A tryptophan in an exposed loop is the landmark of this site on a cupin domain-containing protein from Alphaproteobacteria, where it lies beside a proline-rich stretch and several strands. The binder is a nanobody, numbered sequentially along its chain rather than by an antibody scheme. All structures here are computer models, and every effect on binding is predicted from them rather than measured.

Target sequence: MFVALALAAAQTAVPADLDAVVAAPRNHVVLLENDEVRVLQVTVAPGETEAIHEHRWPSVIHIQSWQPAEDVRYAVRNGRMVELSRTALPAGAPPPAIWSPREEPHAITNKGSAPFRLFRVELKRPPR

Starting nanobody: QVQLQESGGGLVQAGGSLRLSCAASRSLSSINFMNWYRQPPGMQRELVATILSGDITNYADSVKGRFTISRDRARNTVYLQMNSLKPEDTGVYYCNAIIFGEGPAGYAPYWGQGTQVTVSS

A model of the two together, with the target as the first chain:
Amino acid sequence: MFVALALAAAQTAVPADLDAVVAAPRNHVVLLENDEVRVLQVTVAPGETEAIHEHRWPSVIHIQSWQPAEDVRYAVRNGRMVELSRTALPAGAPPPAIWSPREEPHAITNKGSAPFRLFRVELKRPPR
Amino acid sequence: QVQLQESGGGLVQAGGSLRLSCAASRSLSSINFMNWYRQPPGMQRELVATILSGDITNYADSVKGRFTISRDRARNTVYLQMNSLKPEDTGVYYCNAIIFGEGPAGYAPYWGQGTQVTVSS
Repeated sequence: MFVALALAAAQTAVPADLDAVVAAPRNHVVLLENDEVRVLQVTVAPGETEAIHEHRWPSVIHIQSWQPAEDVRYAVRNGRMVELSRTALPAGAPPPAIWSPREEPHAITNKGSAPFRLFRVELKRPPR
Repeated sequence: QVQLQESGGGLVQAGGSLRLSCAASRSLSSINFMNWYRQPPGMQRELVATILSGDITNYADSVKGRFTISRDRARNTVYLQMNSLKPEDTGVYYCNAIIFGEGPAGYAPYWGQGTQVTVSS
């Protein structure tokens, strides 16, 4: 009970910087970066939930290893994180390449028994 | 965008059968995951069955062996055949599609309006 309450309170605090590589560094490793792009290796271990983070640039995503997952989306309201949505992503084979716009704060939980892995190519200067 | 419309719900006695249909406004080949969910009275929505590209299927443990998800690509329709129905199968059944490459999250979920299934003892 006290542990659950303490965790909930900690999870509602808003970090100063929600950039994926700052807020969720265990899950977002920079592989390449220049003025045009930042390429991330994204990994979520079986049973792991990412720390809440955002993606500030639109991206091309390449799926390496898909696992069933839960994607929880958040907003910052009155200095606190508020859950907006919770989406179950079933086991399967999504397209190997996906366009992703900028993403509001979110956290993925890997519900599978193997790593959830993808490359994210962030476009620092997206077309107008 | 895709519109989903469920049909086939109703009242049935325990041990009976129903077939639910979900008509999609887009070709099923362009939809990555098609799912059936249900919401029992006073409970949260739960995943029942999934059908993917290549007709690969997955089921919740509570319905394995009794429910079958299938599709008819010519009719753009996904089915849930429900056999050996039990009172605990009562709830609103929703069709759901997940399409990657759309929406603010790099995917978009789409939901039907739901169809009521009531299993009486």

That tryptophan is the target's W66. In the starting model, binder F33 in CDR1 and F100 in CDR3 both rest against it, F33 also reaching target P90 and G92, and F100 target P94, P95 and I98. Binder Y107 in CDR3 hydrogen-bonds to target D71 and lies against T87 and L89. Mutations always refer to the binder, and each candidate is compared with the working design, the best so far.

The first candidate, L52I with Y107Q, ranks lower. It branches the CDR2 side chain nearer the backbone beside target G92 and removes the ring that meets D71, T87 and L89. The model cannot place this variant reliably, so the new contacts are unknown.

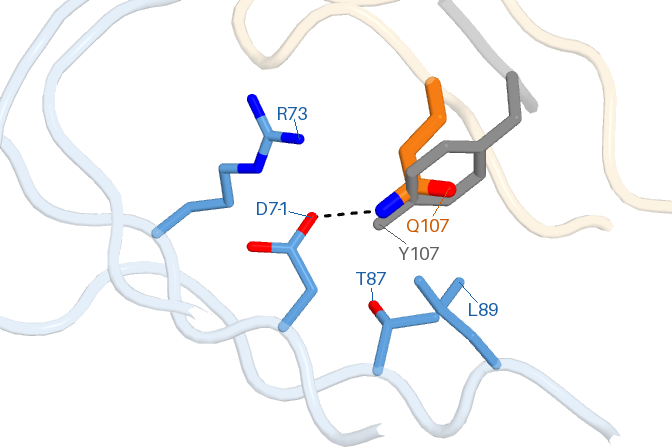
Y107Q near target D71, T87 and L89, with the old side chain gray, the new one orange and target residues blue. These views use one predicted model apiece and draw its polar contacts as dashes; the text goes by what most predictions agree on, which may be fewer bonds.

With F100I and Y107F, computed binding goes down. The pair gives up both an aromatic ring against target W66 and the hydroxyl available to D71. Either loss could matter, but the binding geometry is too uncertain to tell.

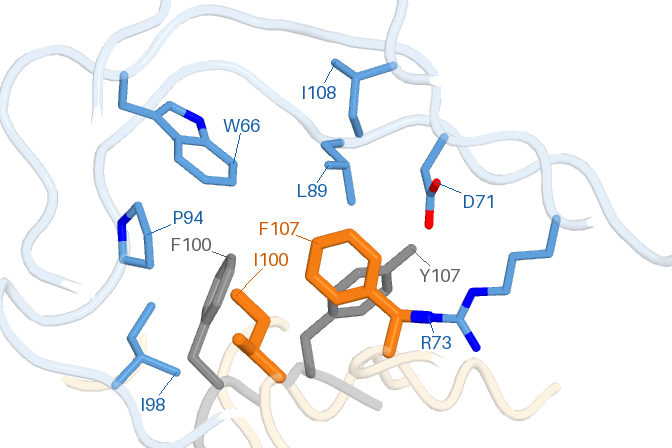
F100I and Y107F with target W66, D71, L89 and P94.

N58L with Y107L is predicted to bind worse. N58 in CDR2 only grazes target A91, while leucine at 107 cannot offer a side-chain hydrogen bond to D71. Again no dependable complex emerges.

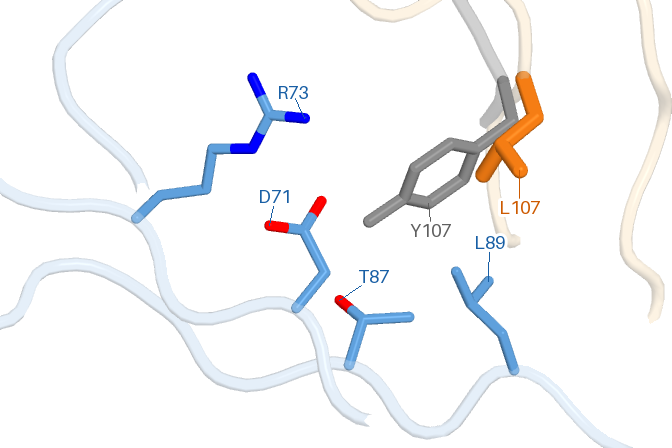
Y107L, overlaid on the earlier design's pose, near target D71, T87 and L89.

Combining L52F and G101I decreases predicted affinity. Both add bulk, one beside target G92, the other where CDR3 skims target I98 and W99. Crowding or lost glycine flexibility is conceivable, though the placement is too doubtful to show it.

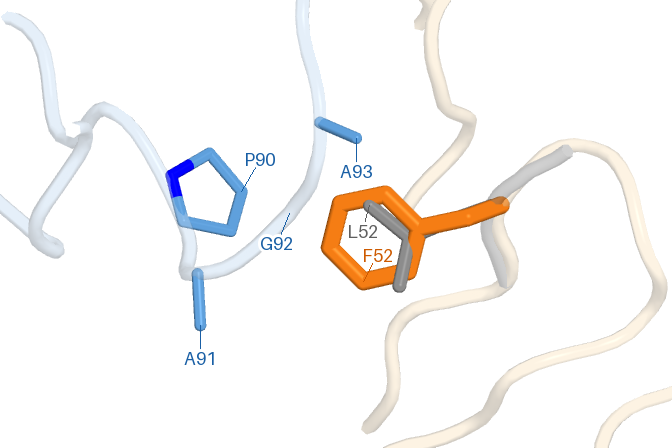
L52F, overlaid on the earlier design's pose, beside target P90 to A93.

L52F paired with I98V also ranks lower. Binder I98 in CDR3 makes only glancing contact with target A88, L89 and P90, and valine is shorter still. Without a trustworthy model, neither mutation can be singled out.

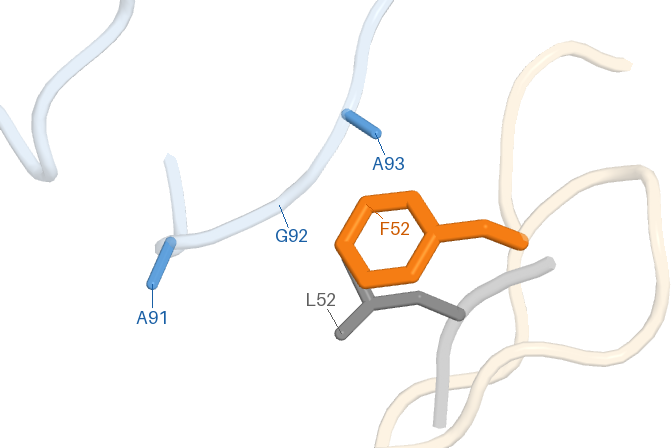
L52F beside target A91, G92 and A93.

N58F with A108D is predicted to be deleterious. It puts a ring near target A91 and a charge at a CDR3 position with no consistent target contact. The docking is uncertain and the cause unresolved, and the starting sequence remains the working design.

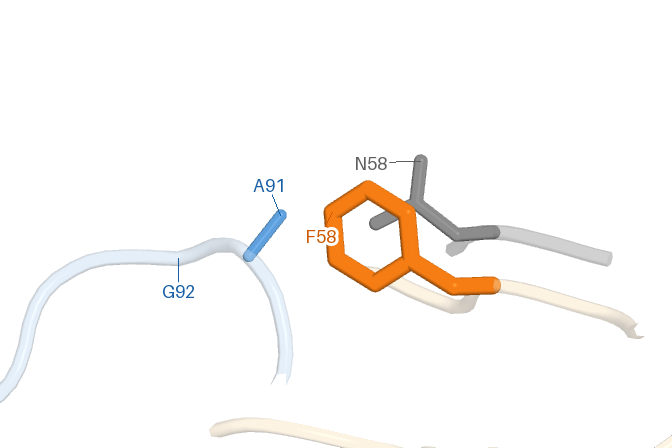
N58F near target A91 and G92.

With N32H and G106W, computed binding goes up sharply. Position 32 in CDR1 touches target P95 before and after. In CDR3, glycine merely brushes target residues 98 to 101, whereas tryptophan settles against target I61, W66, L89, I98 and S100. Covering this largely hydrophobic surface probably explains the gain, although the mutations are not tested separately. Both enter the working design.

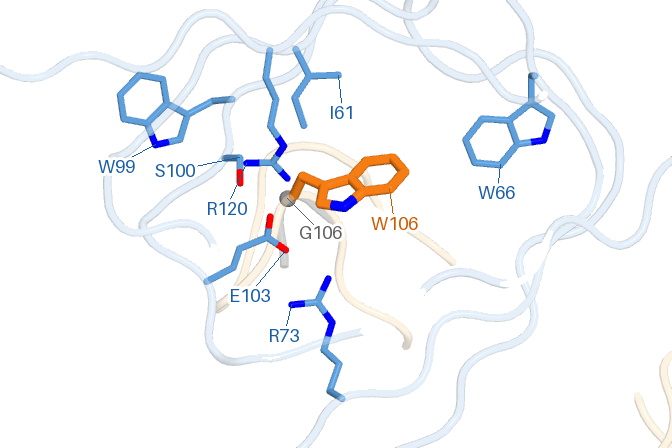
G106W among target I61, W66, W99, S100 and E103.

Y107H is predicted to be neutral. Histidine keeps the hydrogen bond to target D71 and the contacts with T87 and L89, suggesting that either polar ring can serve. Binder W106 gains hydrogen bonds to target D71 and, through its backbone, E103, and binder I98 meets L89, yet there is no clear net benefit. Tyrosine stays.

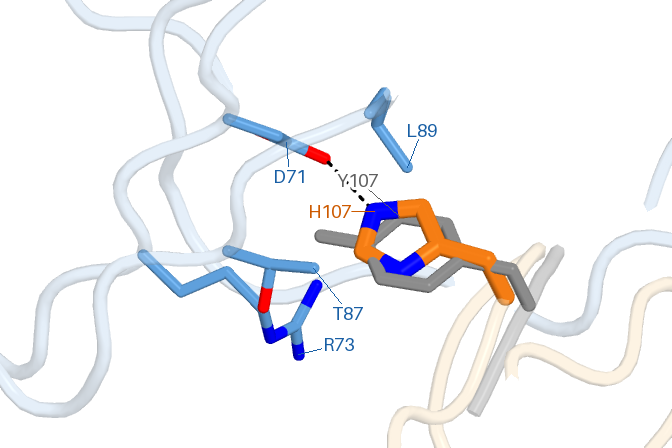
Y107H with target D71, R73, T87 and L89.

Predicted affinity decreases with F33Y. Phenylalanine lies against target W66, P90, G92 and P94. Tyrosine keeps P90 and hydrogen-bonds to the G92 backbone, but loses W66 and P94. Binder F100 also parts from W66, and binder P109 from T87. The new hydrogen bond apparently does not repay the disturbed packing.

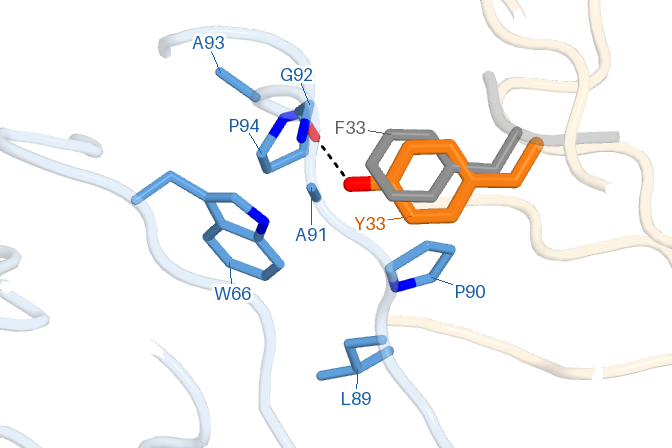
F33Y with target W66 and the stretch from L89 to P94.

W106K is predicted to bind worse. Lysine retains target I98 and S100 and forms a salt bridge with E103, but abandons I61, W66 and L89 and approaches the like-charged R120. Broad nonpolar coverage seems worth more here than an ion pair.

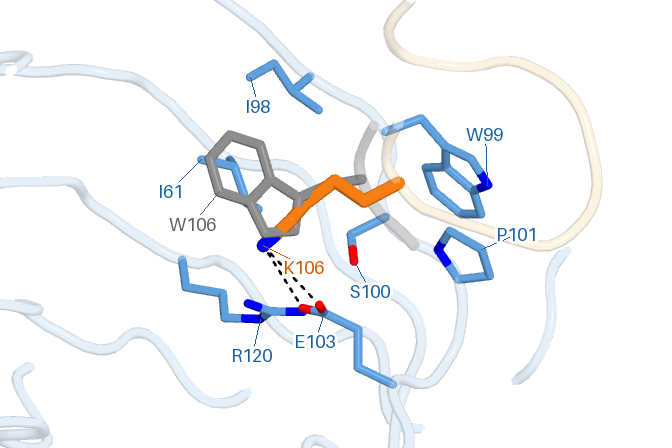
W106K with target I61, I98, S100, E103 and R120.

I98S with G101T ranks far lower. Serine removes hydrophobic bulk near target L89 and P90, while threonine constrains a CDR3 glycine next to target I98 and W99. No reliable arrangement is found, leaving both explanations open.

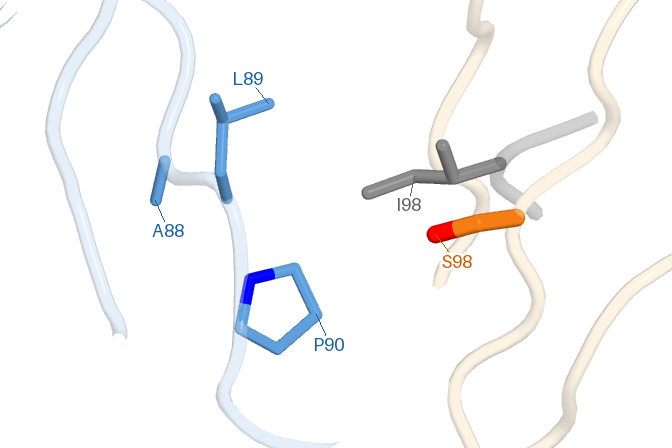
I98S near target A88, L89 and P90.

Computed binding goes down with Y107K. Lysine forms salt bridges with target D71 and E103 and still touches L89, but loses T87. Binder W106 meanwhile trades target L89 for I63 and L118. Since histidine is tolerated, a hydrogen-bonding ring appears to suit this spot better than a flexible, charged chain.

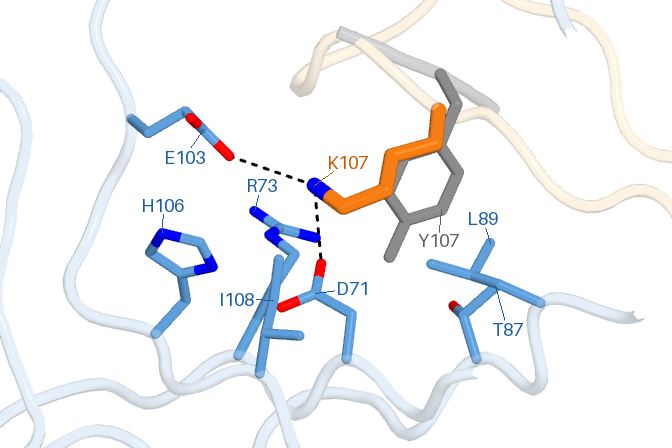
Y107K with target D71, T87, L89 and E103.

S53T with I98L increases predicted affinity. Neither residue at 53 in CDR2 makes lasting contact with the target, but leucine at 98 sits firmly against target L89 and P90, which isoleucine hardly reaches. Its branch lies farther from the backbone and plausibly fills the gap, though T53 may contribute indirectly. Both are carried forward.

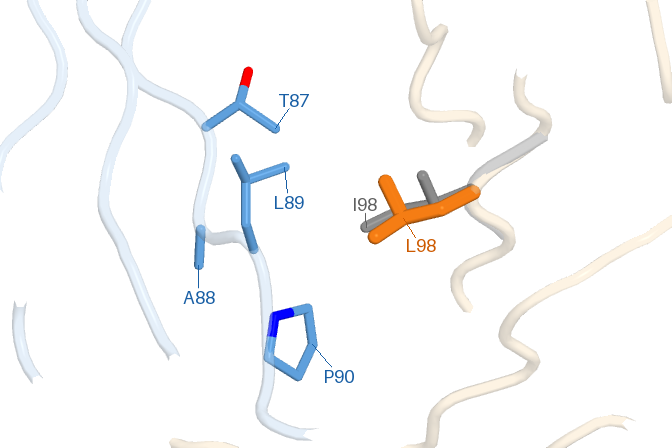
I98L with target T87, A88, L89 and P90.

L98V is predicted to bind far worse. Valine loses target P90 and only grazes L89, and binder F33 loses its contact with target A93. This single mutation suggests that position 98 needs reach as well as hydrophobicity.

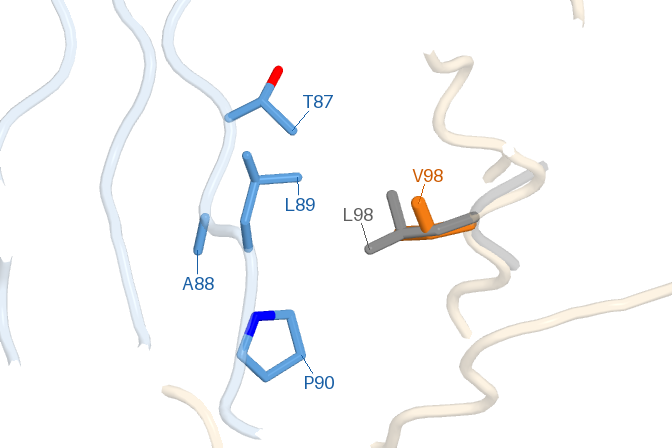
L98V with target T87, A88, L89 and P90.

For F33V with N35Y, computed binding drops steeply. Tyrosine at 35 in CDR1 firms up a faint contact with target P90, but valine keeps none of the ring's contacts with W66, P90, G92, A93 and P94. Binder F100 loses W66 too. As with F33Y, the aromatic cluster comes apart, which is the likely cost, though N35Y may share responsibility.

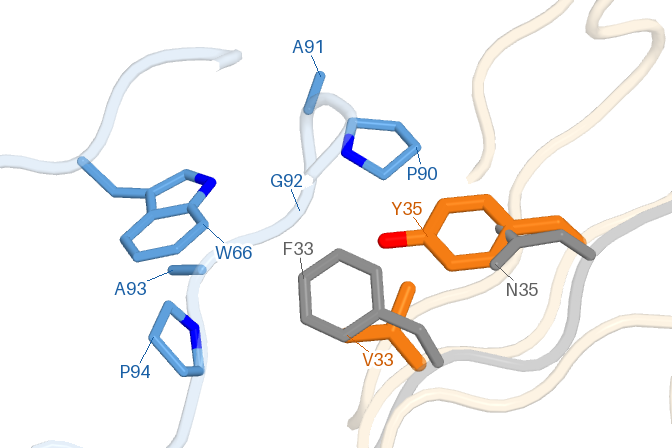
F33V and N35Y with target W66, P90, G92, A93 and P94.

H32M with W106F ranks lower. Methionine lets go of target P95. Phenylalanine keeps target I61, W66 and S100, adds I108 and hydrogen-bonds to E103 through its backbone, but no longer reaches target L89 or I98. The smaller ring, the lost proline contact or both could account for the decline.

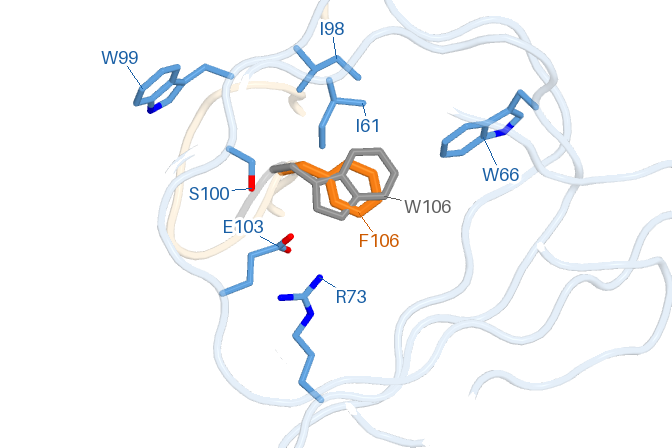
W106F with target I61, W66, I98, S100 and E103.

L52P is predicted to be beneficial and joins the working design. Proline touches target G92 just as leucine does, and binder P109 loses T87, so the contacts do not explain the gain. Proline may stiffen CDR2 in a favorable shape.

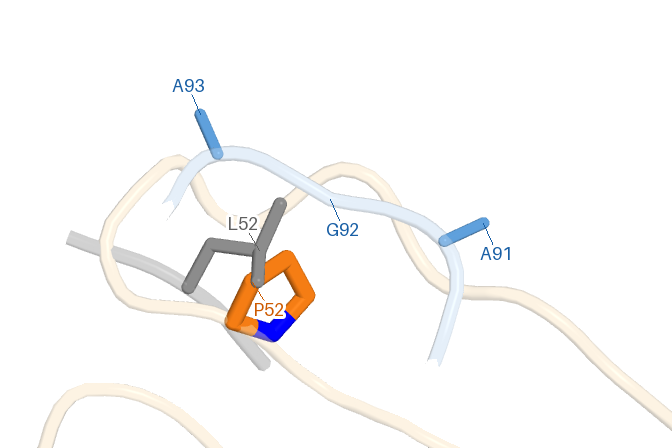
L52P beside target A91, G92 and A93.

This candidate is the best overall, carrying N32H, L52P, S53T, I98L and G106W. It ranks far above the start, and its interface is modelled with confidence.

Final nanobody: QVQLQESGGGLVQAGGSLRLSCAASRSLSSIHFMNWYRQPPGMQRELVATIPTGDITNYADSVKGRFTISRDRARNTVYLQMNSLKPEDTGVYYCNALIFGEGPAWYAPYWGQGTQVTVSS

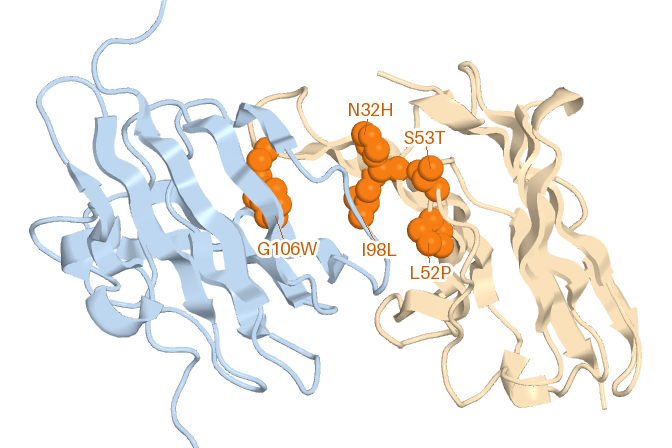
The final complex, with the target pale blue, the binder pale orange and side chains that differ from the start as orange spheres.

The predictions favor a binder that surrounds target W66 with aromatic rings: phenylalanine at 33, the original phenylalanine at 100, and a tryptophan at 106 broad enough to cover target I61, L89 and I98 as well. Position 98 is best served by leucine reaching target L89 and P90, with binder L47 and T50 also meeting that proline. Position 107 suits tyrosine or histidine, rings that can hydrogen-bond to target D71. At the edge, proline is favored at 52, and histidine at 32 maintains contact with target P95, though its own contribution is untested. The predictions argue against shortening the side chain at 98, adding a hydroxyl at 33, or exchanging the rings at 106 and 107 for lysine, even when a new hydrogen bond or salt bridge results.